# Nanobody variants against a bacterial ChrR-like cupin domain-containing protein

The nanobody covered a surface of the ChrR-like cupin domain-containing protein made up of several strand residues, the N-terminal segment, a loop rich in proline and glycine, and an acidic loop. All structures and binding outcomes described here were predicted computationally, and none was measured experimentally.

Target sequence: MSLDRPPVPYHDLDLSEGWEQVPGGAPGVEQKMLSDVLDEEAKRGVRTRLIRFRPGTVAPDVFLHDYWEEVYLIEGTLIMGCDREGRGGSAHAAPGYACRPPGTPHGPFASPQGCLFFEIQYYA

Starting nanobody: EVQVVESGGGLVQPGGSLRLSCAASGFTYSFSSGSLGWYRQAPGNQHERVAIIFAGGVTRYPDSVKGRFTISRDNAKNTGYLQMNSLKSEDTAVYYCAAKYSTYDKTTYWGQGTQVTVSS

Predicted structure:
């Protein structure tokens, strides 16, 4: 039941630098890890991070995972349900929200103007 | 190609210490973007995870080694470590490191193992 998640004291975030490429992700999909104790082997825990799509990003993959995922679109525009080249789909401007139960396919995505969202992933 | 190689095993007396290293190479993204785990297997037993360090630096240990083992990593050198103190005979095993990324690359990259023997 316990997550054994250590506290992270309040602190300012620097959104101008310190972004890293999401491993295995499309070029331009970047992250800042906020807190991570998501243990996929033990099927326990939670991960929070910021995700940024640089302007012009197309993320052609469809994602599927066994944990819950919630996203809050903070800034910019995210195209959902496009093809693998980023064509078509629906554009959504901030603010926006989605909650995806385990096993919910999602993607592809595109963001011609760029966007920023908060992501929380967890086992219930 | 992605490789992980363990080193630092050996023979040590009960109560002694060893430091294992896990050198990683061939990654195209930051070593710190994923988790690193240490596992051990004694003959006839299943693998036991004895330490994990998550992206962002949080560590976890099972009760069997908590307080005696410390995992860390040096991202500039793409190297992880397991400091093992107050070693007991039941710590005798082959120790493996495993690197796993916290996103869409679900491959776990295992080393070949390094033997630790705790004997008087």
């Amino acid at each position: 039941m316990s997550l054994d998640r250590p506290p992270v004291p309040y602190h300012d975030l620097d959104l101008s630098e310190g972004w890293e490429q999401v491993p295995g992700g499309a070029p331009g999909v970047e992250q800042k890890m906020l807190s991570d104790v998501l243990d996929e082997e033990a099927k326990r825990g939670v991960r929070t991070r910021l995700i940024r799509f640089r302007p012009g990003t197309v993320a052609p993959d469809v994602f599927l995972h066994d944990y819950w995922e919630e996203v809050y679109l903070i800034e910019g525009t995210l195209i959902m349900g496009c093809d693998r080249e980023g064509r078509g789909g629906s554009a959504h401007a901030a603010p926006g929200y989605a909650c995806r139960p385990p096993g919910t396919p999602h993607g592809p995505f595109a963001s011609p103007q760029g966007c920023l969202f908060f992501e929380i992933q967890y086992y219930a | 190609e992605v490789q992980v190689v363990e080193s630092g095993g050996g023979l040590v007396q009960p109560g002694g210490s060893l430091r294992l290293s896990c050198a990683a190479s061939g990654f195209t993204y930051s070593f710190s973007s994923g988790s690193l785990g240490w596992y051990r297997q004694a003959p006839g037993n299943q693998h036991e995870r004895v330490a994990i360090i998550f992206a962002g630096g949080v560590t976890r240990y099972p009760d069997s080694v908590k307080g005696r083992f410390t995992i860390s990593r040096d991202n500039a050198k793409n190297t992880g470590y397991l400091q093992m103190n107050s070693l007991k005979s039941e710590d005798t095993a082959v120790y493996y490191c495993a690197a796993k990324y916290s996103t869409y690359d679900k491959t776990t990259y295992w080393g070949q193992g390094t033997q630790v023997t705790v004997s008087s």

Residues are numbered sequentially along each chain, not by an antibody scheme. Each candidate was made by mutating the working design, the best nanobody so far, and was compared with it.

## CDR3 and the target loops

K106Q, in CDR3, was predicted to destabilize the complex. The lysine had formed a salt bridge with target E40, whereas glutamine only grazed target H65. Losing the charge pair with the acidic loop was the likely cost.

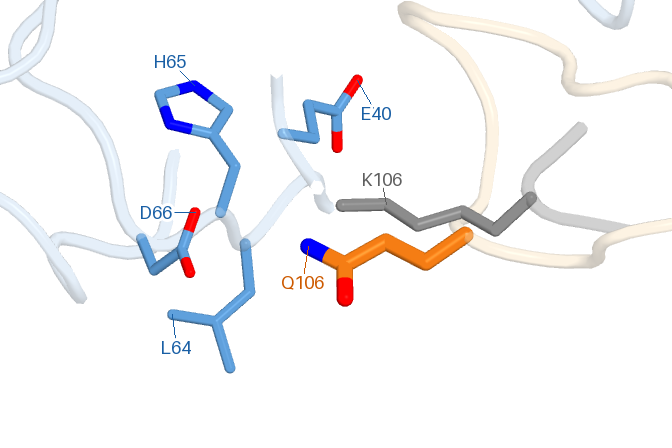
K106Q near target E40 and H65, with the old side chain in gray, the new one in orange and target residues in blue. In every panel, a dashed line is a polar contact in that particular model; the discussion ignores those that don't recur across predictions.

Y104I, also in CDR3, was computed to be unfavorable. The tyrosine had rested against target V22, G24, G25 and F63. Isoleucine could not be placed reliably, so a poor fit of its β-branched side chain remained only a possibility.

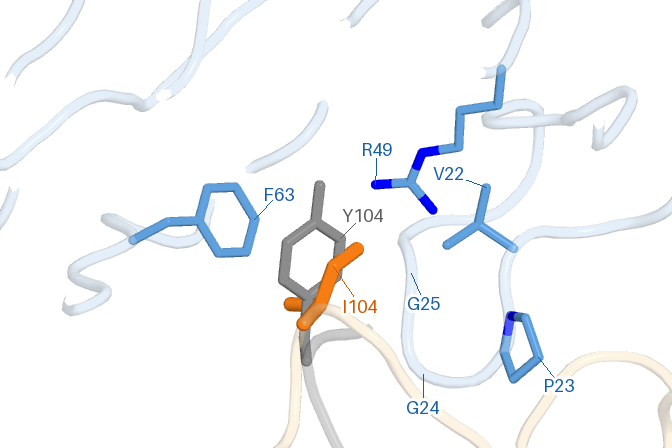
Y104I with target V22, G24, G25 and F63.

Combining A55N in CDR2 with Y104L and K106T sharply decreased predicted affinity. The alanine had made only marginal contact with target M33 and D36, while the other mutations removed the packed ring and the lysine that paired with target E40. None of the new residues had a dependable position, and their effects could not be separated.

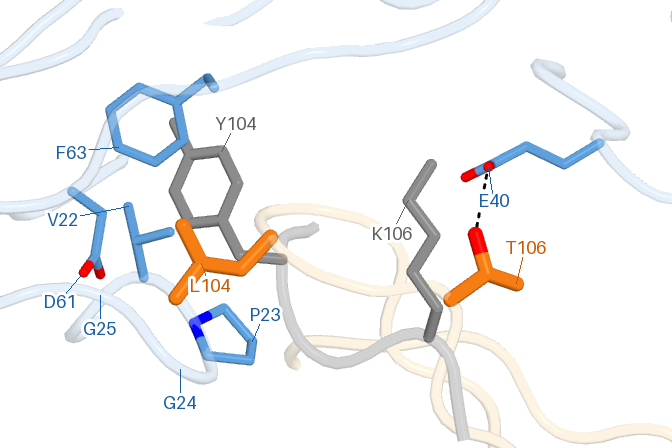
Y104L and K106T with target V22 to G25, E40 and F63.

V58F in CDR2, together with Y104L, was computed to be strongly unfavorable. The valine had fitted against target P6 and V37, where a phenyl ring may have been too bulky. The model was uncertain about both replacements, however, and the starting nanobody remained the working design.

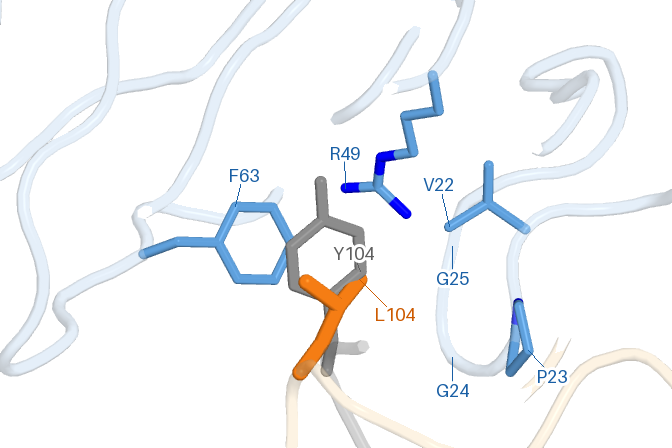
Y104L beside target V22 to G25 and F63.

T103G, in CDR3, was predicted to stabilize the complex and was carried forward. Threonine had packed against target V22, while glycine only skimmed target V22, P23 and R49. The gains appeared nearby: binder K100 formed a salt bridge with target E40, and binder S102 hydrogen-bonded to target D36 and, through its backbone, to target Q31. Glycine's flexibility may have let the loop settle more closely.

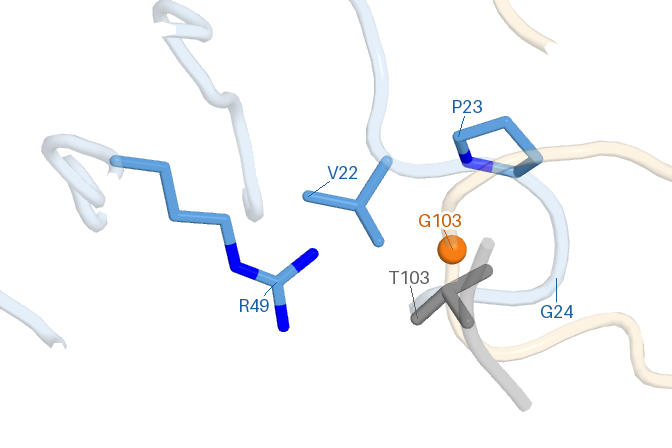
T103G with target V22, P23, G24 and R49.

Predicted affinity decreased with the CDR3 pair K100R and G103S. Arginine preserved the salt bridge to target E40, and serine lightly touched target P23. Although binder F54 gained contact with target L38, binder S102 lost both hydrogen bonds and binder Y29 lost one to the backbone of target G24. This was consistent with a preference for glycine at position 103, without isolating it.

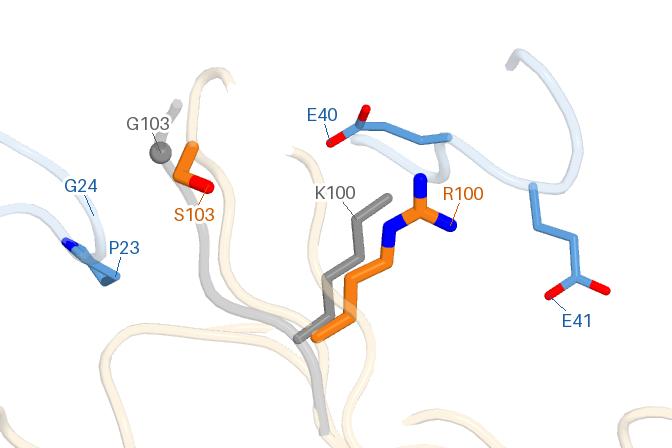
G103S and K100R near target P23, G24, E40 and E41, with the old binder superimposed on the new pose.

## The three CDRs across the loops and strands

A candidate carrying Y29Q in CDR1, F54L in CDR2 and K100R was predicted to destabilize the complex. Glutamine still lay against target P23, but no longer against Q21, and its hydrogen bond shifted from the target backbone at G24 to that at Q21. Leucine retained contact with target V37 and D39. Arginine failed to keep the bridge to target E40, although binder R60 gained one to target D39. Losing either ring, or the E40 pairing, could have been responsible.

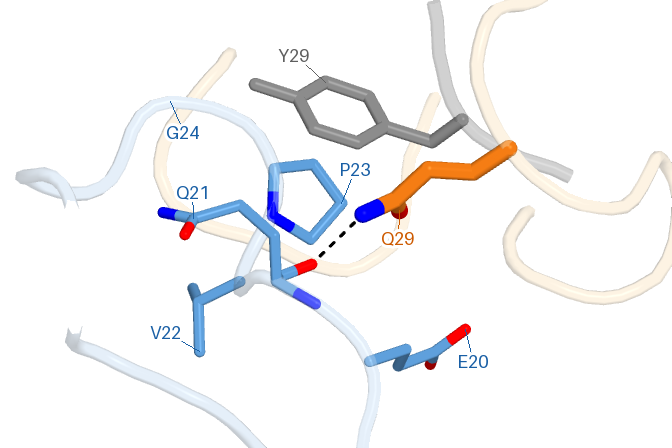
Y29Q alongside target E20 to G24.

A55T in CDR2 and S102T in CDR3 were jointly computed to be favorable, and both entered the working design. Position 55 went from brushing target D36 to packing against it and target M33. Binder T102 kept the backbone hydrogen bond to target Q31 and exchanged the bond to target D36 for contact with target M33 and R47. Better coverage of the hydrophobic methionine may have outweighed two losses: the bridge from binder K100 to target E40, and contact between binder Y104 and target V29.

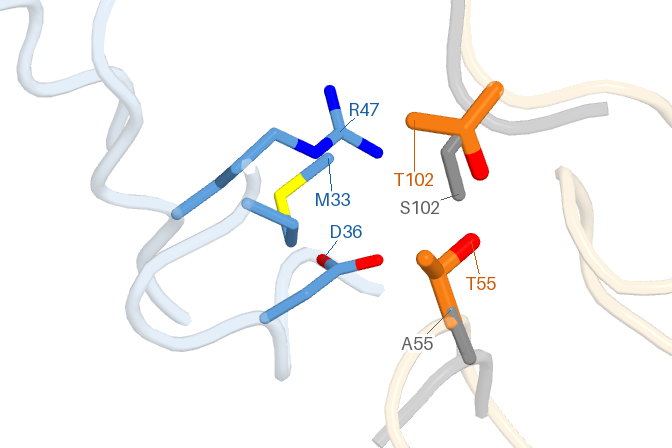
S102T and A55T with target M33, D36 and R47.

Y29F in CDR1 with R60F in CDR2 decreased predicted affinity. Lacking a hydroxyl, residue 29 lost its hydrogen bond to target G24, and it no longer rested steadily on target Q21 and P23. At position 60, phenylalanine lay against target D4 and V37 but could not reproduce arginine's salt bridge to D4 or its hydrogen bonds to the target backbone at L3 and D4. Either loss of polar contacts could have contributed.

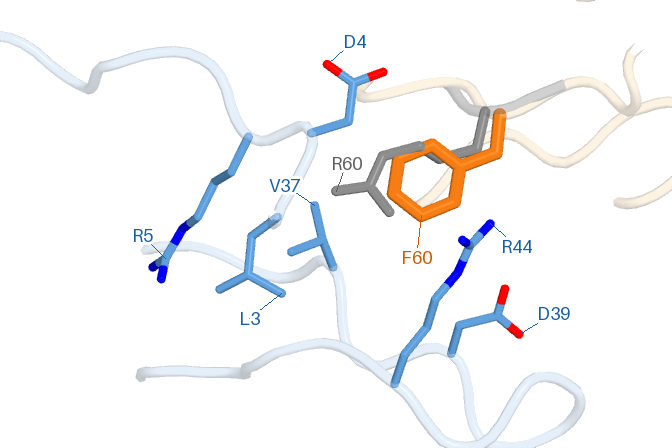
R60F near target L3, D4, V37 and D39.

G34L and S35R in CDR1, with G56L in CDR2, increased predicted affinity, and all three were retained. None of the original residues had made steady contact. Binder R35 now formed salt bridges with target D36 and E40 and a hydrogen bond to the backbone of target L38, despite lying near the positively charged target R47. Binder L56 covered target M33, L34 and S35, while the binder's own L34 still made no lasting contact. Binder T55 lost its packing, and binder F54 gained contact with target L38. Charge pairing and strand coverage plausibly explained the gain, though their shares were unresolved.

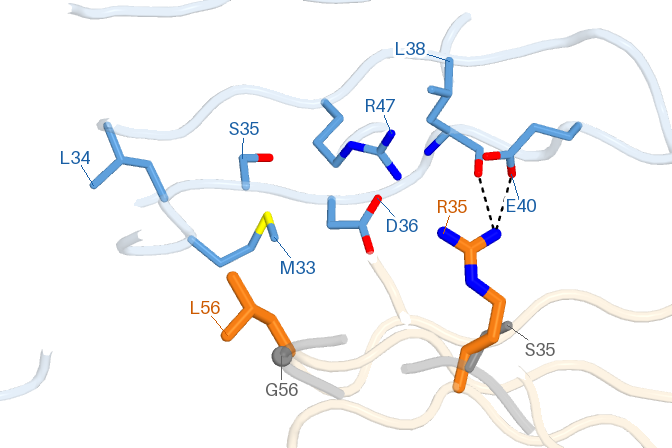
S35R and G56L with target M33 to D36, L38, E40 and R47.

L56F alone was computed to be unfavorable. The ring kept contact with target M33 and L34 but not S35, and binder S33 lost its hydrogen bond to target E20. Leucine's smaller, more flexible side chain apparently suited this strand better.

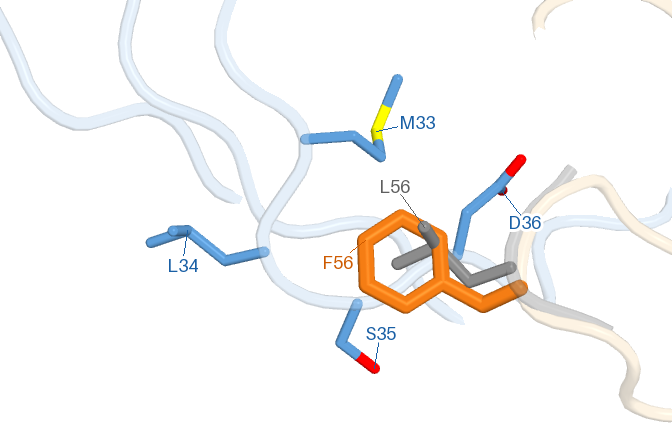
L56F against target M33, L34, S35 and D36.

R35K with D105L in CDR3 left predicted affinity essentially unchanged, and the working design was kept. Lysine retained only the bridge to target E40, but no longer lay near target R47. Leucine gave up a backbone hydrogen bond with target P23 while packing against target P23 and G24. Binder T55 gained a backbone hydrogen bond to target D36 as binder T102 lost its own to target Q31. These changes may have offset one another.

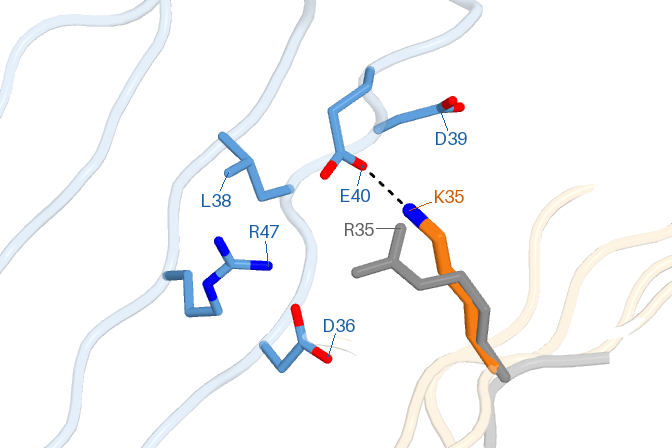
R35K among target D36, L38, D39, E40 and R47.

## The proline-glycine loop and the N-terminal segment

The CDR3 mutations Y104L and D105S were computed to be about neutral and were not adopted. Both positions kept their backbone hydrogen bonds with target P23. Leucine still contacted target V22, G24 and F63, though not G25, and serine lost the packing against target P23. An aromatic ring at 104 thus appeared dispensable here, which cautioned against blaming Y104L alone for the earlier large losses.

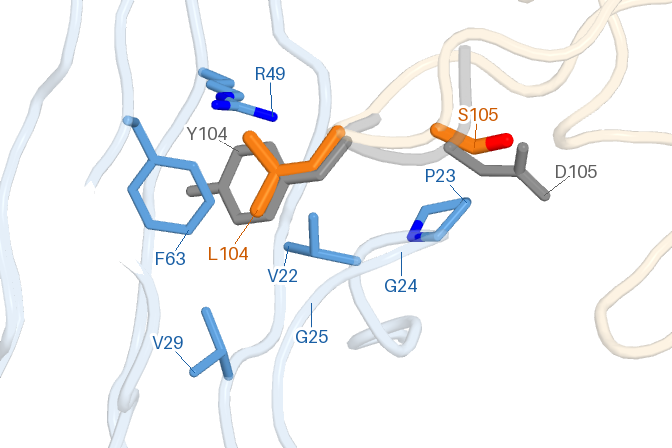
Y104L and D105S with target V22 to G25 and F63.

R60H, in CDR2, had little effect on predicted affinity and was not carried forward. Histidine lost the salt bridge to target D4 and the hydrogen bond to target L3, but still bonded to the D4 backbone and lay against target D4 and V37. That mix of polar contact and packing seemed an adequate substitute.

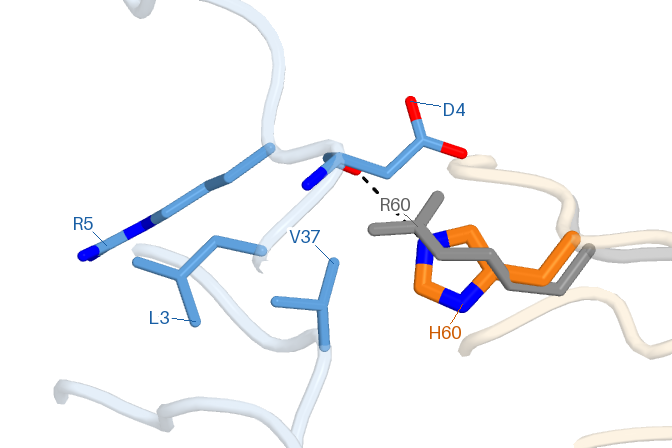
R60H with target L3, D4, R5 and V37.

Together, L56N, R60H and D105H were predicted to destabilize the complex greatly. Asparagine abandoned target M33, L34 and S35 and only grazed target D36. Binder H60 touched target D4 without arginine's polar bonds, while binder H105 kept the contacts with target P23 and added G24. Binder R49 lost its bridge to target E41, and binder T102 its contact with target M33. Since R60H alone had been tolerated, uncovering the strand was a plausible but unproven cause.

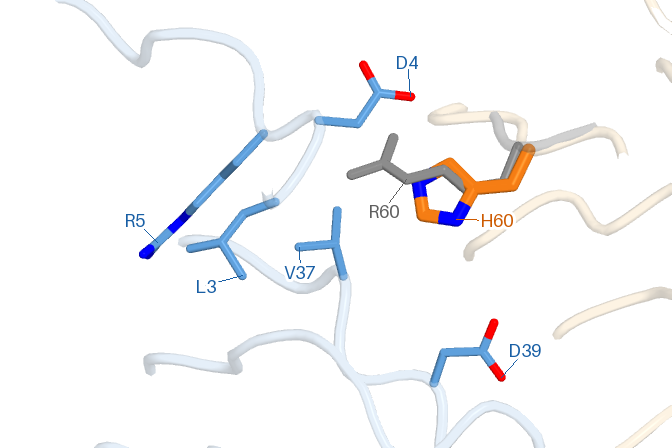
R60H near target L3, D4, R5, V37 and D39.

## The interface as a whole

The best design carried G34L, S35R, A55T, G56L, S102T and T103G. Its predicted affinity was far higher than that of the starting nanobody, and its interface was modelled with confidence.

Final nanobody: EVQVVESGGGLVQPGGSLRLSCAASGFTYSFSSLRLGWYRQAPGNQHERVAIIFTLGVTRYPDSVKGRFTISRDNAKNTGYLQMNSLKSEDTAVYYCAAKYTGYDKTTYWGQGTQVTVSS

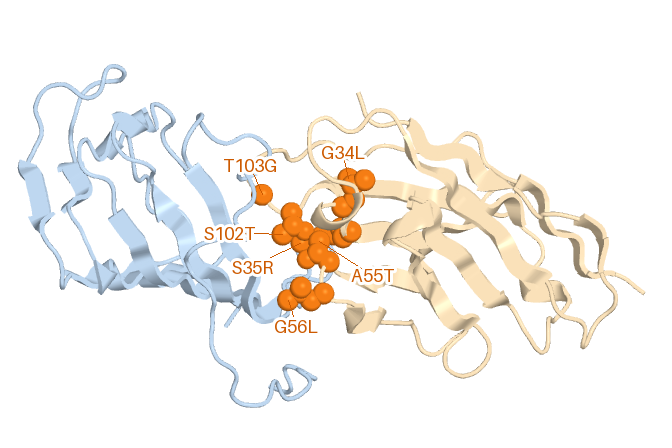
The final complex, with the target in pale blue, the binder in pale orange and side chains that differ from the start as orange spheres.

The predictions favored positive side chains facing the acidic stretch from target D36 to E41, supplied by binder R35 and framework R49, with a further hydrogen bond from framework Y39. Alongside these, they favored nonpolar cover: binder L56 and T102 over target M33, and binder F54 and V58 around target V37. The loop around target P23 was held by binder Y29 and Y101, a tyrosine or leucine at 104, and backbone hydrogen bonds from 104 and 105, with glycine preferred at 103. Position 60 appeared to suit a hydrogen-bonding residue, arginine or histidine, against the target's N-terminal backbone.

The predictions argued against phenylalanine at binder position 56, isoleucine at 104 and glutamine in place of K106. On the weaker evidence of combined mutations, they also discouraged asparagine at 56, a bulky ring at 58, and stripping the polar groups from positions 29 and 60.